The target is a nucleotidyltransferase domain-containing protein from Eubacteriales.

Target sequence: MHSNKLVGDGKLDPLLEELKNELQKVYGSHLRSIILFGSYARGDYDPESDIDIMVLVDLDDAGQRQFSNALVEKVADIFIKYGVLISVIDSNYKDFNSRASYVPFYKNVIREGVVVYAV

Starting nanobody: QVQLQESGGGLVQAGGSLRLSCTASGRTSGPVVYGWFRQAPGKEREFVATVNLLLESTDYADSVKGRFTISRDNAKNTVYLQMNSLKPEDTAVYYCAASQRLLTIDPDSDDYWGQGTQVTVSS

Predicted structure:
Amino acid sequence: MHSNKLVGDGKLDPLLEELKNELQKVYGSHLRSIILFGSYARGDYDPESDIDIMVLVDLDDAGQRQFSNALVEKVADIFIKYGVLISVIDSNYKDFNSRASYVPFYKNVIREGVVVYAV
Amino acid sequence: QVQLQESGGGLVQAGGSLRLSCTASGRTSGPVVYGWFRQAPGKEREFVATVNLLLESTDYADSVKGRFTISRDNAKNTVYLQMNSLKPEDTAVYYCAASQRLLTIDPDSDDYWGQGTQVTVSS
């Protein structure tokens, strides 16, 4: 596929595809984007590295909290299956876009991120 | 995987206009940056314009600012490059490209590329 865009020749693709499918079940139409960042996106991970994921949703803080337990359960299921811990941060889609140019963390996600899913 | 198909190239007199189209098909839910690059014979491929669908921004090479406009029709999965006030220096093969990265398309990366469309601007 497009495996050369991710370090490891797409070895992460099965995990990322499953994550995408499970997050679509959690958030439904609220899911806007899934972005891989951190060492796996940069290609400098080691066996102890977490997979860093930002999930952009069209939900405010209260809405995000309503889905927190379901999110944690799906991340845990993937950890059990694949043996790699996923560090997930959800954020409001509009907040991310409006602050992307000056919040240091968001700038880092933009600089190194690989989009797994977007609508 | 994503397939990109360019169209709209051709021969035009200096000062004229062309509109290039790039239609994406396949697994189009990943790529969020689309752009145009061009390559004249014997030269390296160079950046022309990008549109970022996630961040909702555009960027242009200095050499084309004010003359070229990139745009998107989401319903048709098509990106356009409107080229006005064309110069002989704009003569090149124009390539559509797409990336899952958020910043820019790297000409040397394994991002998705079309086969190119020739634009020839006569003096």
């Amino acid at each position: 596929m497009h495996s050369n865009k991710l370090v490891g020749d797409g070895k992460l693709d099965p995990l990322l595809e499953e994550l995408k499918n499970e997050l679509q079940k959690v958030y439904g139409s609220h899911l806007r984007s899934i972005i891989l960042f951190g060492s796996y996106a940069r290609g400098d991970y080691d066996p102890e590295s977490d997979i860093d994921i930002m999930v952009l949703v069209d939900l405010d803080d209260a809405g995000q909290r309503q889905f927190s337990n379901a999110l944690v359960e799906k991340v845990a299921d993937i950890f059990i299956k694949y043996g790699v811990l996923i560090s997930v941060i959800d954020s409001n889609y509009k907040d991310f876009n409006s602050r992307a140019s000056y919040v240091p963390f968001y700038k880092n996600v933009i600089r190194e991120g690989v989009v797994v899913y977007a609508v | 995987q994503v397939q990109l198909q360019e169209s709209g190239g051709g021969l035009v007199q200096a000062g004229g206009s062309l509109r290039l189209s790039c239609t994406a098909s396949g697994r189009t839910s990943g790529p969020v940056v689309y752009g145009w690059f061009r390559q004249a014979p014997g030269k390296e491929r160079e950046f022309v314009a990008t549109v970022n669908l996630l961040l909702e921004s555009t960027d242009y090479a200095d050499s084309v600012k004010g003359r070229f406009t990139i745009s998107r029709d989401n319903a048709k999965n098509t990106v356009y490059l409107q080229m006005n006030s064309l110069k002989p220096e704009d003569t090149a093969v124009y390539y559509c490209a797409a990336s899952q990265r958020l910043l820019t398309i790297d000409p040397d990366s394994d991002d998705y590329w079309g086969q190119g469309t020739q634009v020839t601007v006569s003096s």

All structures and binding changes here are computed, not measured, and reflect how a structure prediction model judges each variant's interface.

## Round 1: G30N and V32N

What do two asparagines do in the binder's CDR1, where G30 grazes target V115 and V116, and V32 rests against target V115?

Predicted binding is reduced, so the starting design remains the current lead. N32 still meets target V115, but N30 has no stable partner, and binder S29 loses its backbone hydrogen bond to target A118. Polar amides may suit these valines poorly, though neither mutation is tested alone.

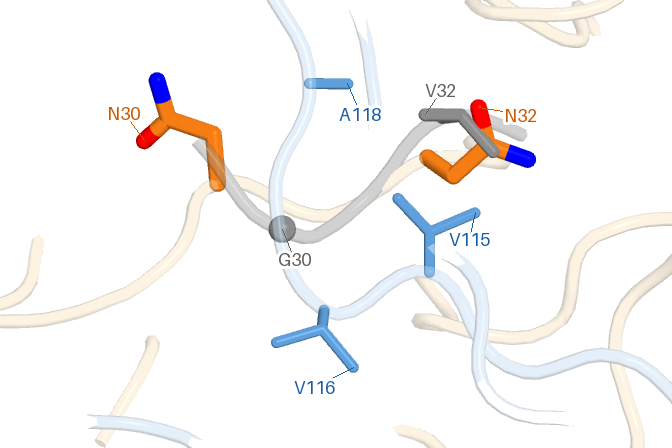
G30N and V32N near target V115, V116 and A118, with old side chains gray, new ones orange and target residues blue. Here and below, any dashes link polar atoms that lie close in one sampled model; only those that persist from model to model count as bonds in the text.

## Round 2: P107D and D111S

Does it matter if CDR3 residues P107 and D111, neither in steady contact with the target, become aspartate and serine?

The pair is predicted to improve binding and is carried forward. Neither new residue settles against the target, so the contacts do not explain the gain.

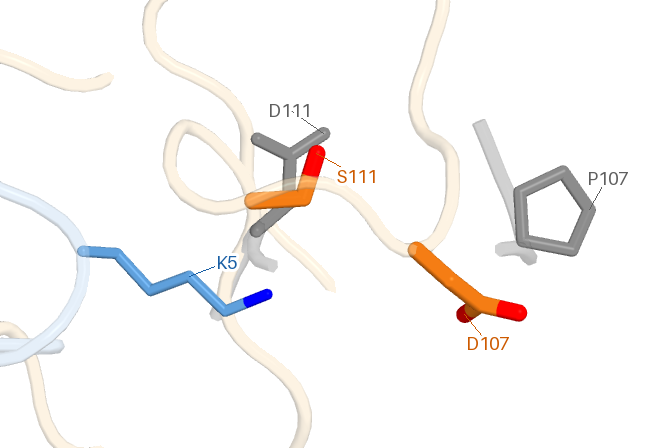
P107D and D111S with target K5.

## Round 3: S29E

Binder S29 lies against target Y117 and shares a backbone hydrogen bond with target A118. What does glutamate do here?

It is expected to enhance affinity and joins the current lead. E29 keeps both contacts and adds a salt bridge to target K20, the likely source of the gain.

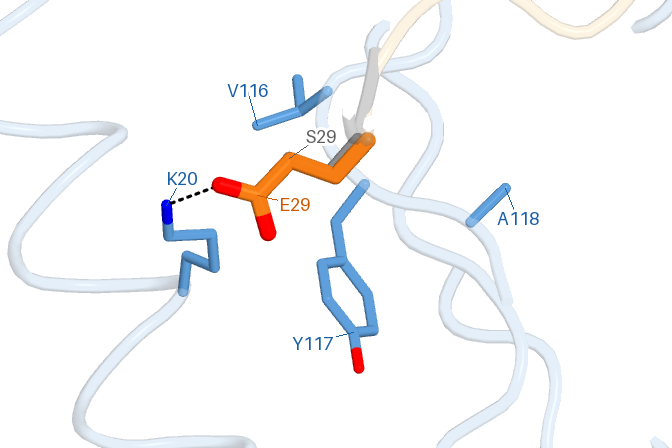
S29E with target K20, Y117 and A118.

## Round 4: Q100E

In CDR3, the Q100 side chain hydrogen-bonds to the backbone of target L6 and V115, while its own backbone pairs with V115. What if its amide becomes an acid?

Predicted binding is sharply reduced, and Q100 stays. E100 retains only the backbone pairing. Glutamine can donate hydrogen bonds to backbone carbonyls and charged glutamate cannot, which probably explains the loss.

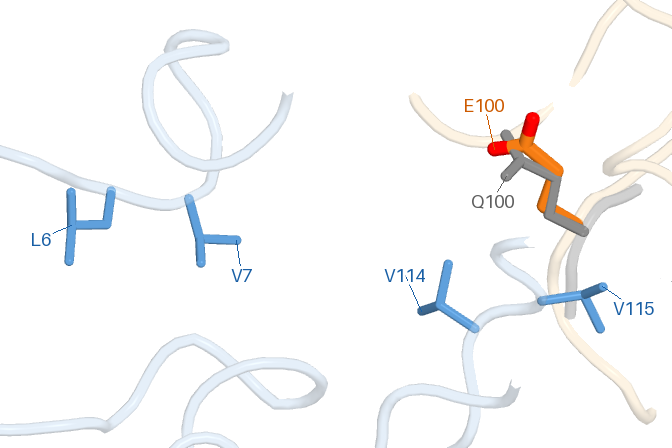
Q100E with target L6, V114 and V115.

## Round 5: Q100E and L102M

Binder L102 nestles among target I35, I110, G113 and V115. What happens when it becomes methionine while the hydrogen-bonding Q100 becomes glutamate?

By the model, this variant is much less likely to bind, and it is dropped. M102 additionally reaches target F96, but E100 again lacks glutamine's side-chain bonds, the probable cause given round 4.

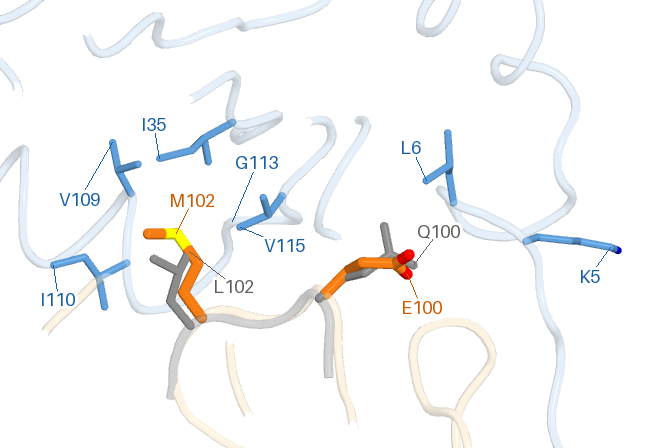
Q100E and L102M with target L6, I35, I110 and V115.

## Round 6: S57T and L102M

How does the same swap of L102, in its hydrophobic patch, fare alongside a mutation of S57, a CDR2 residue with no lasting target contact?

Predicted binding is essentially unchanged, and the current lead stands. T57 finds no partner, while M102 keeps leucine's contacts and adds target F96 and V109. The patch seems to accept a flexible hydrophobic chain without rewarding its longer reach.

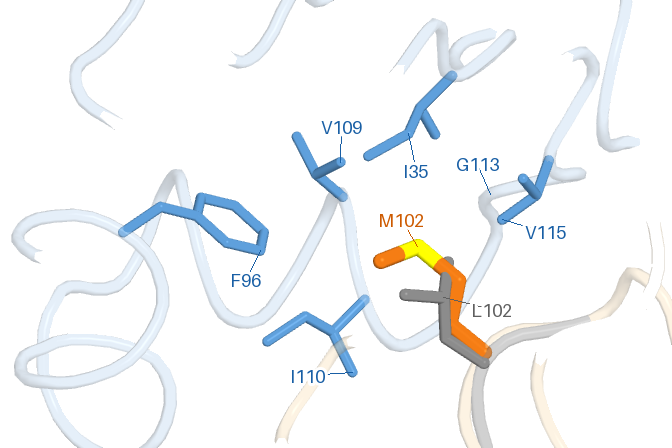
L102M with target I35, F96, V109, I110 and V115.

## Round 7: S109N

Binder S109 only brushes target G8. What does the larger asparagine change?

Expected affinity stays about the same, so S109 is retained. N109 sits against target G8 and makes a backbone hydrogen bond to target K5, contacts that apparently add little.

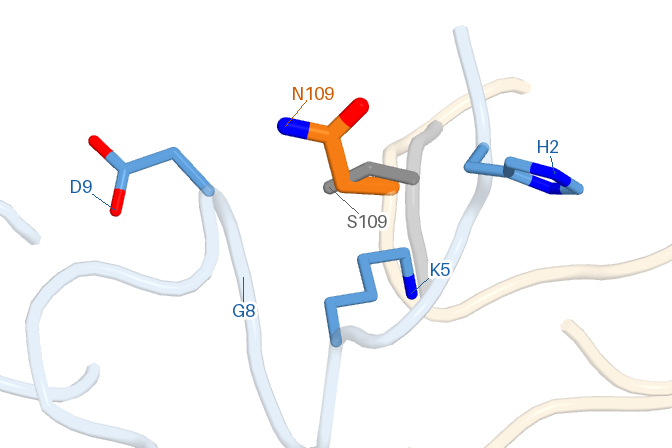
S109N with target K5 and G8.

## Round 8: E29Y

Binder E29 forms a salt bridge with target K20 and also contacts target Y117 and A118. How does tyrosine compare?

It is predicted to impair binding, and E29 stays. Y29 touches the same residues and hydrogen-bonds to target E17, but the K20 salt bridge is gone, as is one between binder R27 and target E17. A neutral ring seems a poor trade for those charge pairs.

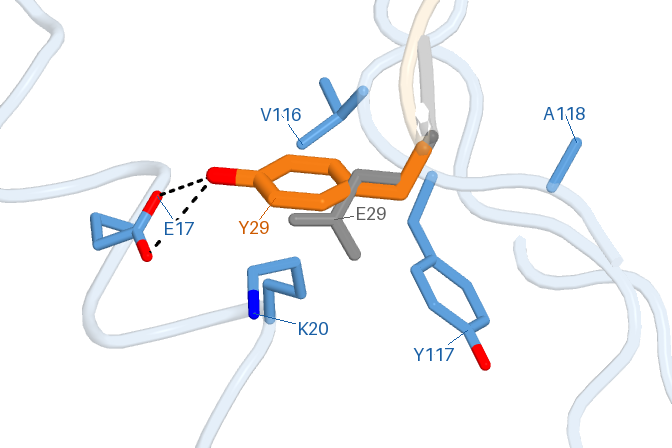
E29Y with target E17, K20, Y117 and A118.

## Round 9: S57T and Q100E

What comes of changing the noncontacting binder S57 together with Q100, which bonds to the backbone of target L6 and V115?

The combination is expected to reduce affinity and is set aside. T57 remains unengaged, and E100 again keeps only the backbone pairing, consistent with a need for glutamine's amide. The contacts do not clearly explain why the drop is milder than with Q100E alone.

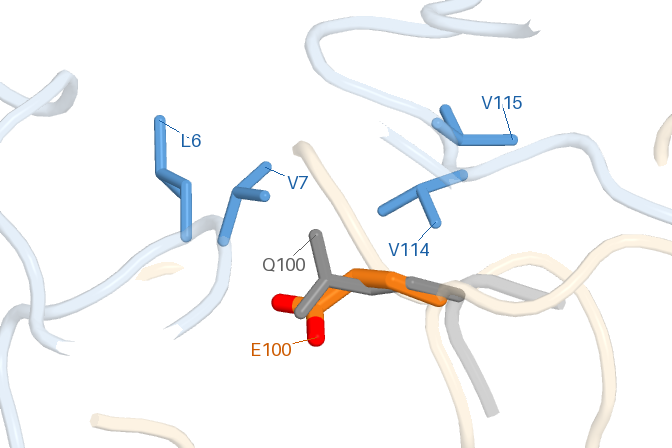
Q100E with target L6, V7, V114 and V115.

## Round 10: D110Y

Binder D110 hydrogen-bonds to the backbone of target G8 and leans on target V114. What if tyrosine takes its place?

Predicted binding is reduced, so D110 remains. Y110 holds no steady contact, and binder L102 and L103 lose touch with target G113 and I110, respectively. The bulky ring may fit poorly and shift CDR3.

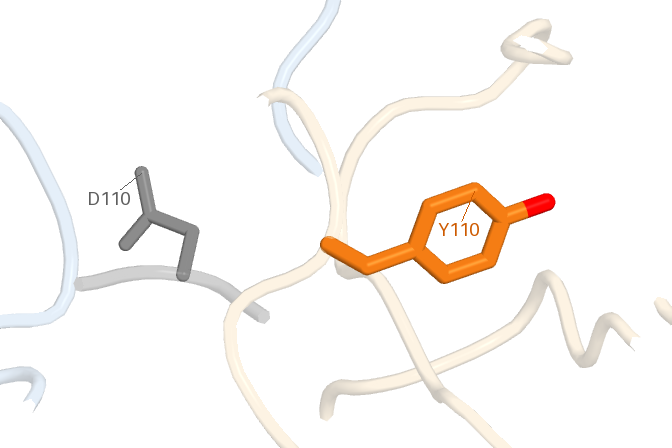
D110Y, with the old binder laid onto the new pose and no target residue close enough to draw.

## Round 11: P31V and V33L

Neither P31 nor V33 in CDR1 consistently touches the target. What follows when they become valine and leucine?

The model finds this variant more likely to bind, and it becomes the current lead. The new residues make no steady contact either, but binder L54 now reaches target I35 and V115, while binder E29 and L102 slip off target Y117 and G113, respectively. The loops may settle differently, though the two mutations' effects cannot be separated.

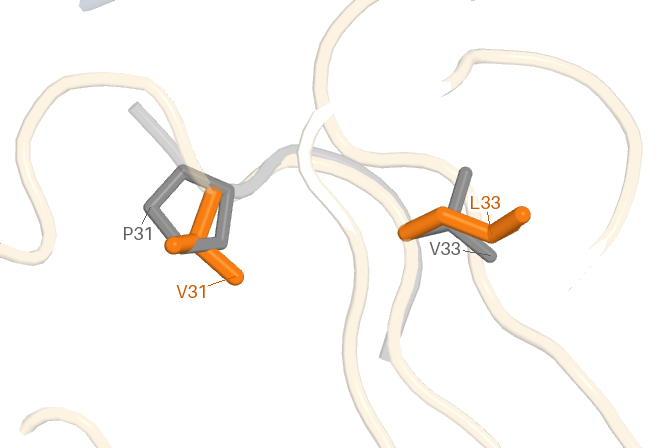
P31V and V33L, with no target residue close enough to draw.

## Round 12: E29S and L102T

Binder E29 pairs with target K20, and binder L102 presses against target I110 and V115. What do small hydroxyl side chains do in their places?

They are predicted to impair binding severely, and neither is kept. S29 retains only its backbone bond to target A118. T102 touches target I110 and G113 and hydrogen-bonds to the I110 backbone, but leaves V115. Both the lost salt bridge and the lost hydrophobic contact may contribute.

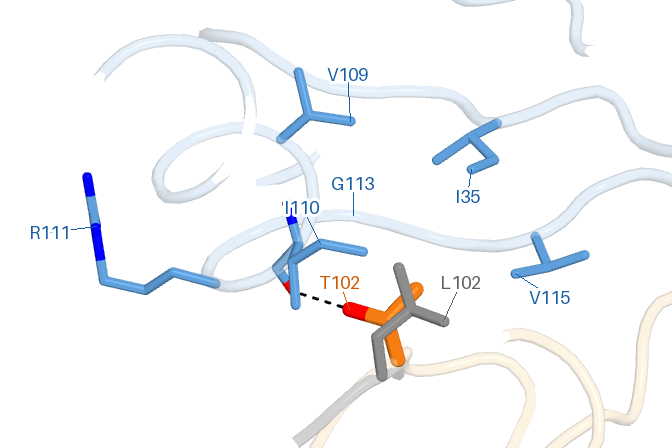
L102T with target I110, G113 and V115.

## Round 13: G30M and L102W

Binder G30 skims target V115, V116 and Y117, while binder L102 meets target I110 and V115. What happens when both grow larger?

Predicted binding falls steeply, and the current lead stands. The model cannot place this binder with confidence, so its contacts cannot be read. Crowding at either position is plausible.

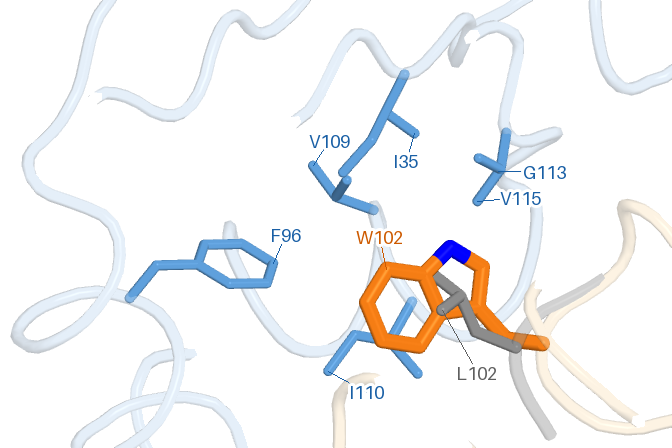
L102W with target I35, F96, I110 and V115.

## Round 14: L55T and E56F

In CDR2, L55 covers target F96 and I110, while E56 forms a salt bridge with target R32 and a hydrogen bond with target Y93. What if the first turns polar and the second aromatic?

Expected affinity is greatly reduced, and both mutations are discarded. T55 and F56 make only glancing contacts, and binder L54 loses target I35 and Y93. The loop probably needs its hydrophobic contact, its charge pair or both.

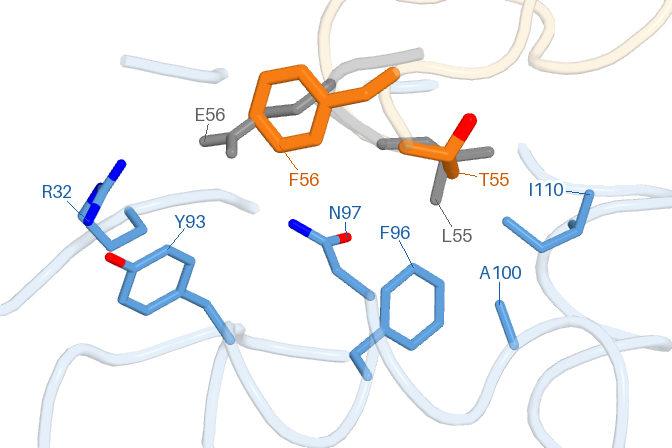
L55T and E56F with target R32, Y93, F96 and I110.

## Round 15: R101K and L103F

Binder R101 hydrogen-bonds to the backbone of target A41 and E112 and lies along V114, while binder L103 touches target I110 and R111. How do lysine and phenylalanine fare?

By the model, binding becomes far less likely, so neither is adopted. K101 loses arginine's contacts and sits near the like charge of target K5, and F103 keeps only target R111. Lysine probably cannot reproduce arginine's spread of hydrogen bonds, though L103F may share responsibility.

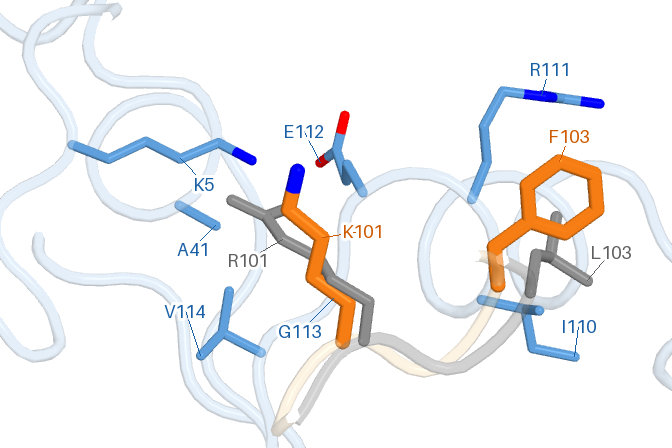
R101K and L103F with target K5, A41, I110, R111 and E112.

## Round 16: Q100R and L102I

Binder Q100 touches target V114 and bonds to V115, while binder L102 contacts target I110 and V115. What do arginine and isoleucine bring?

Predicted binding is reduced, leaving the current lead in place. I102 keeps leucine's contacts and adds target I35, whereas R100 holds only the backbone pairing. That points tentatively to Q100R, although binder L54 also loses contacts.

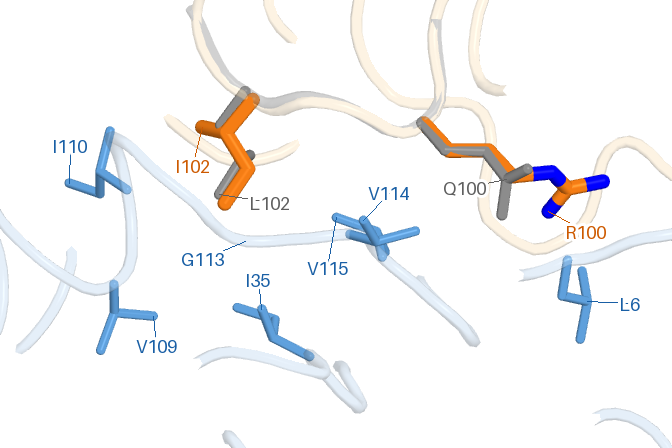
Q100R and L102I with target I35, I110, V114 and V115.

## Round 17: V32W

Binder V32 rests against target V115. What does tryptophan do there?

It is expected to reduce affinity greatly and is not kept. The model reaches no reliable arrangement of the complex, perhaps because the ring is too large for the space valine fills.

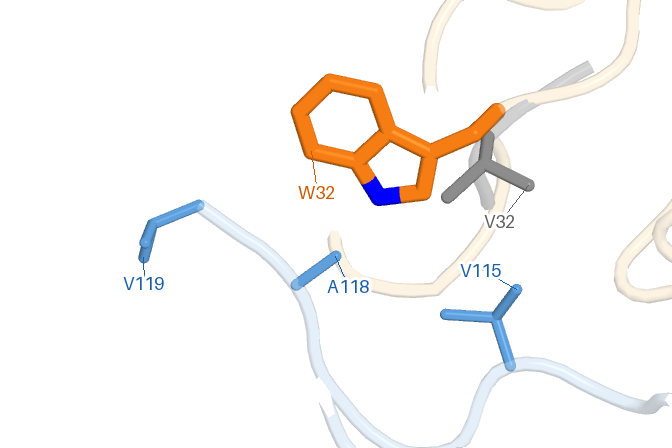
V32W with target V115, A118 and V119.

## What the predictions favor

The best design overall comes from round 11 and carries S29E, P31V, V33L, P107D and D111S. Its predicted binding is much improved over the start, and its interface is modelled with confidence.

Final sequence: QVQLQESGGGLVQAGGSLRLSCTASGRTEGVVLYGWFRQAPGKEREFVATVNLLLESTDYADSVKGRFTISRDNAKNTVYLQMNSLKPEDTAVYYCAASQRLLTIDDDSDSYWGQGTQVTVSS

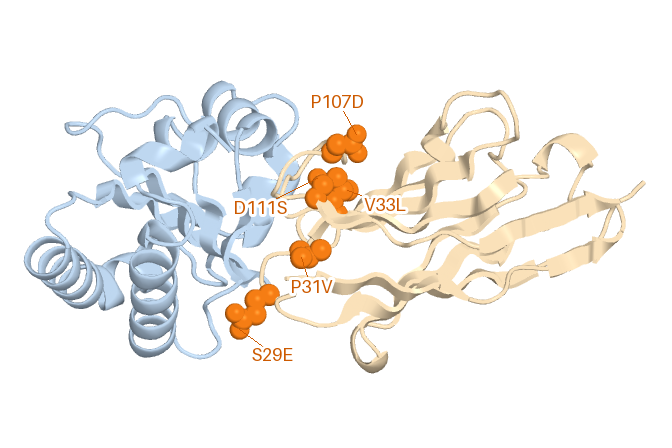
The final complex, with the target pale blue, the binder pale orange and side chains that differ from the start as orange spheres.

The predictions favor a binder that covers target I35, F96, I110 and V115 with moderately sized hydrophobic side chains, here V32, L54, L55, L102 and L103. Methionine also appears acceptable at 102.

Around that patch, they favor binder Q100 and R101 as hydrogen-bond donors to the target backbone, glutamates at 29 and 56 facing target K20 and R32, and aspartate over tyrosine at 110. The evidence is firmest at binder positions 29, 32, 100 and 110, which are mutated singly. Loop residues outside the interface can matter too.

The changes to avoid, by these predictions, are charged replacements for binder Q100 and aromatic rings at 29, 32 or 110. Less certainly, since they appear only in pairs, the same goes for enlarging G30, putting threonine or tryptophan at 102, and disturbing L55, E56, R101 or L103.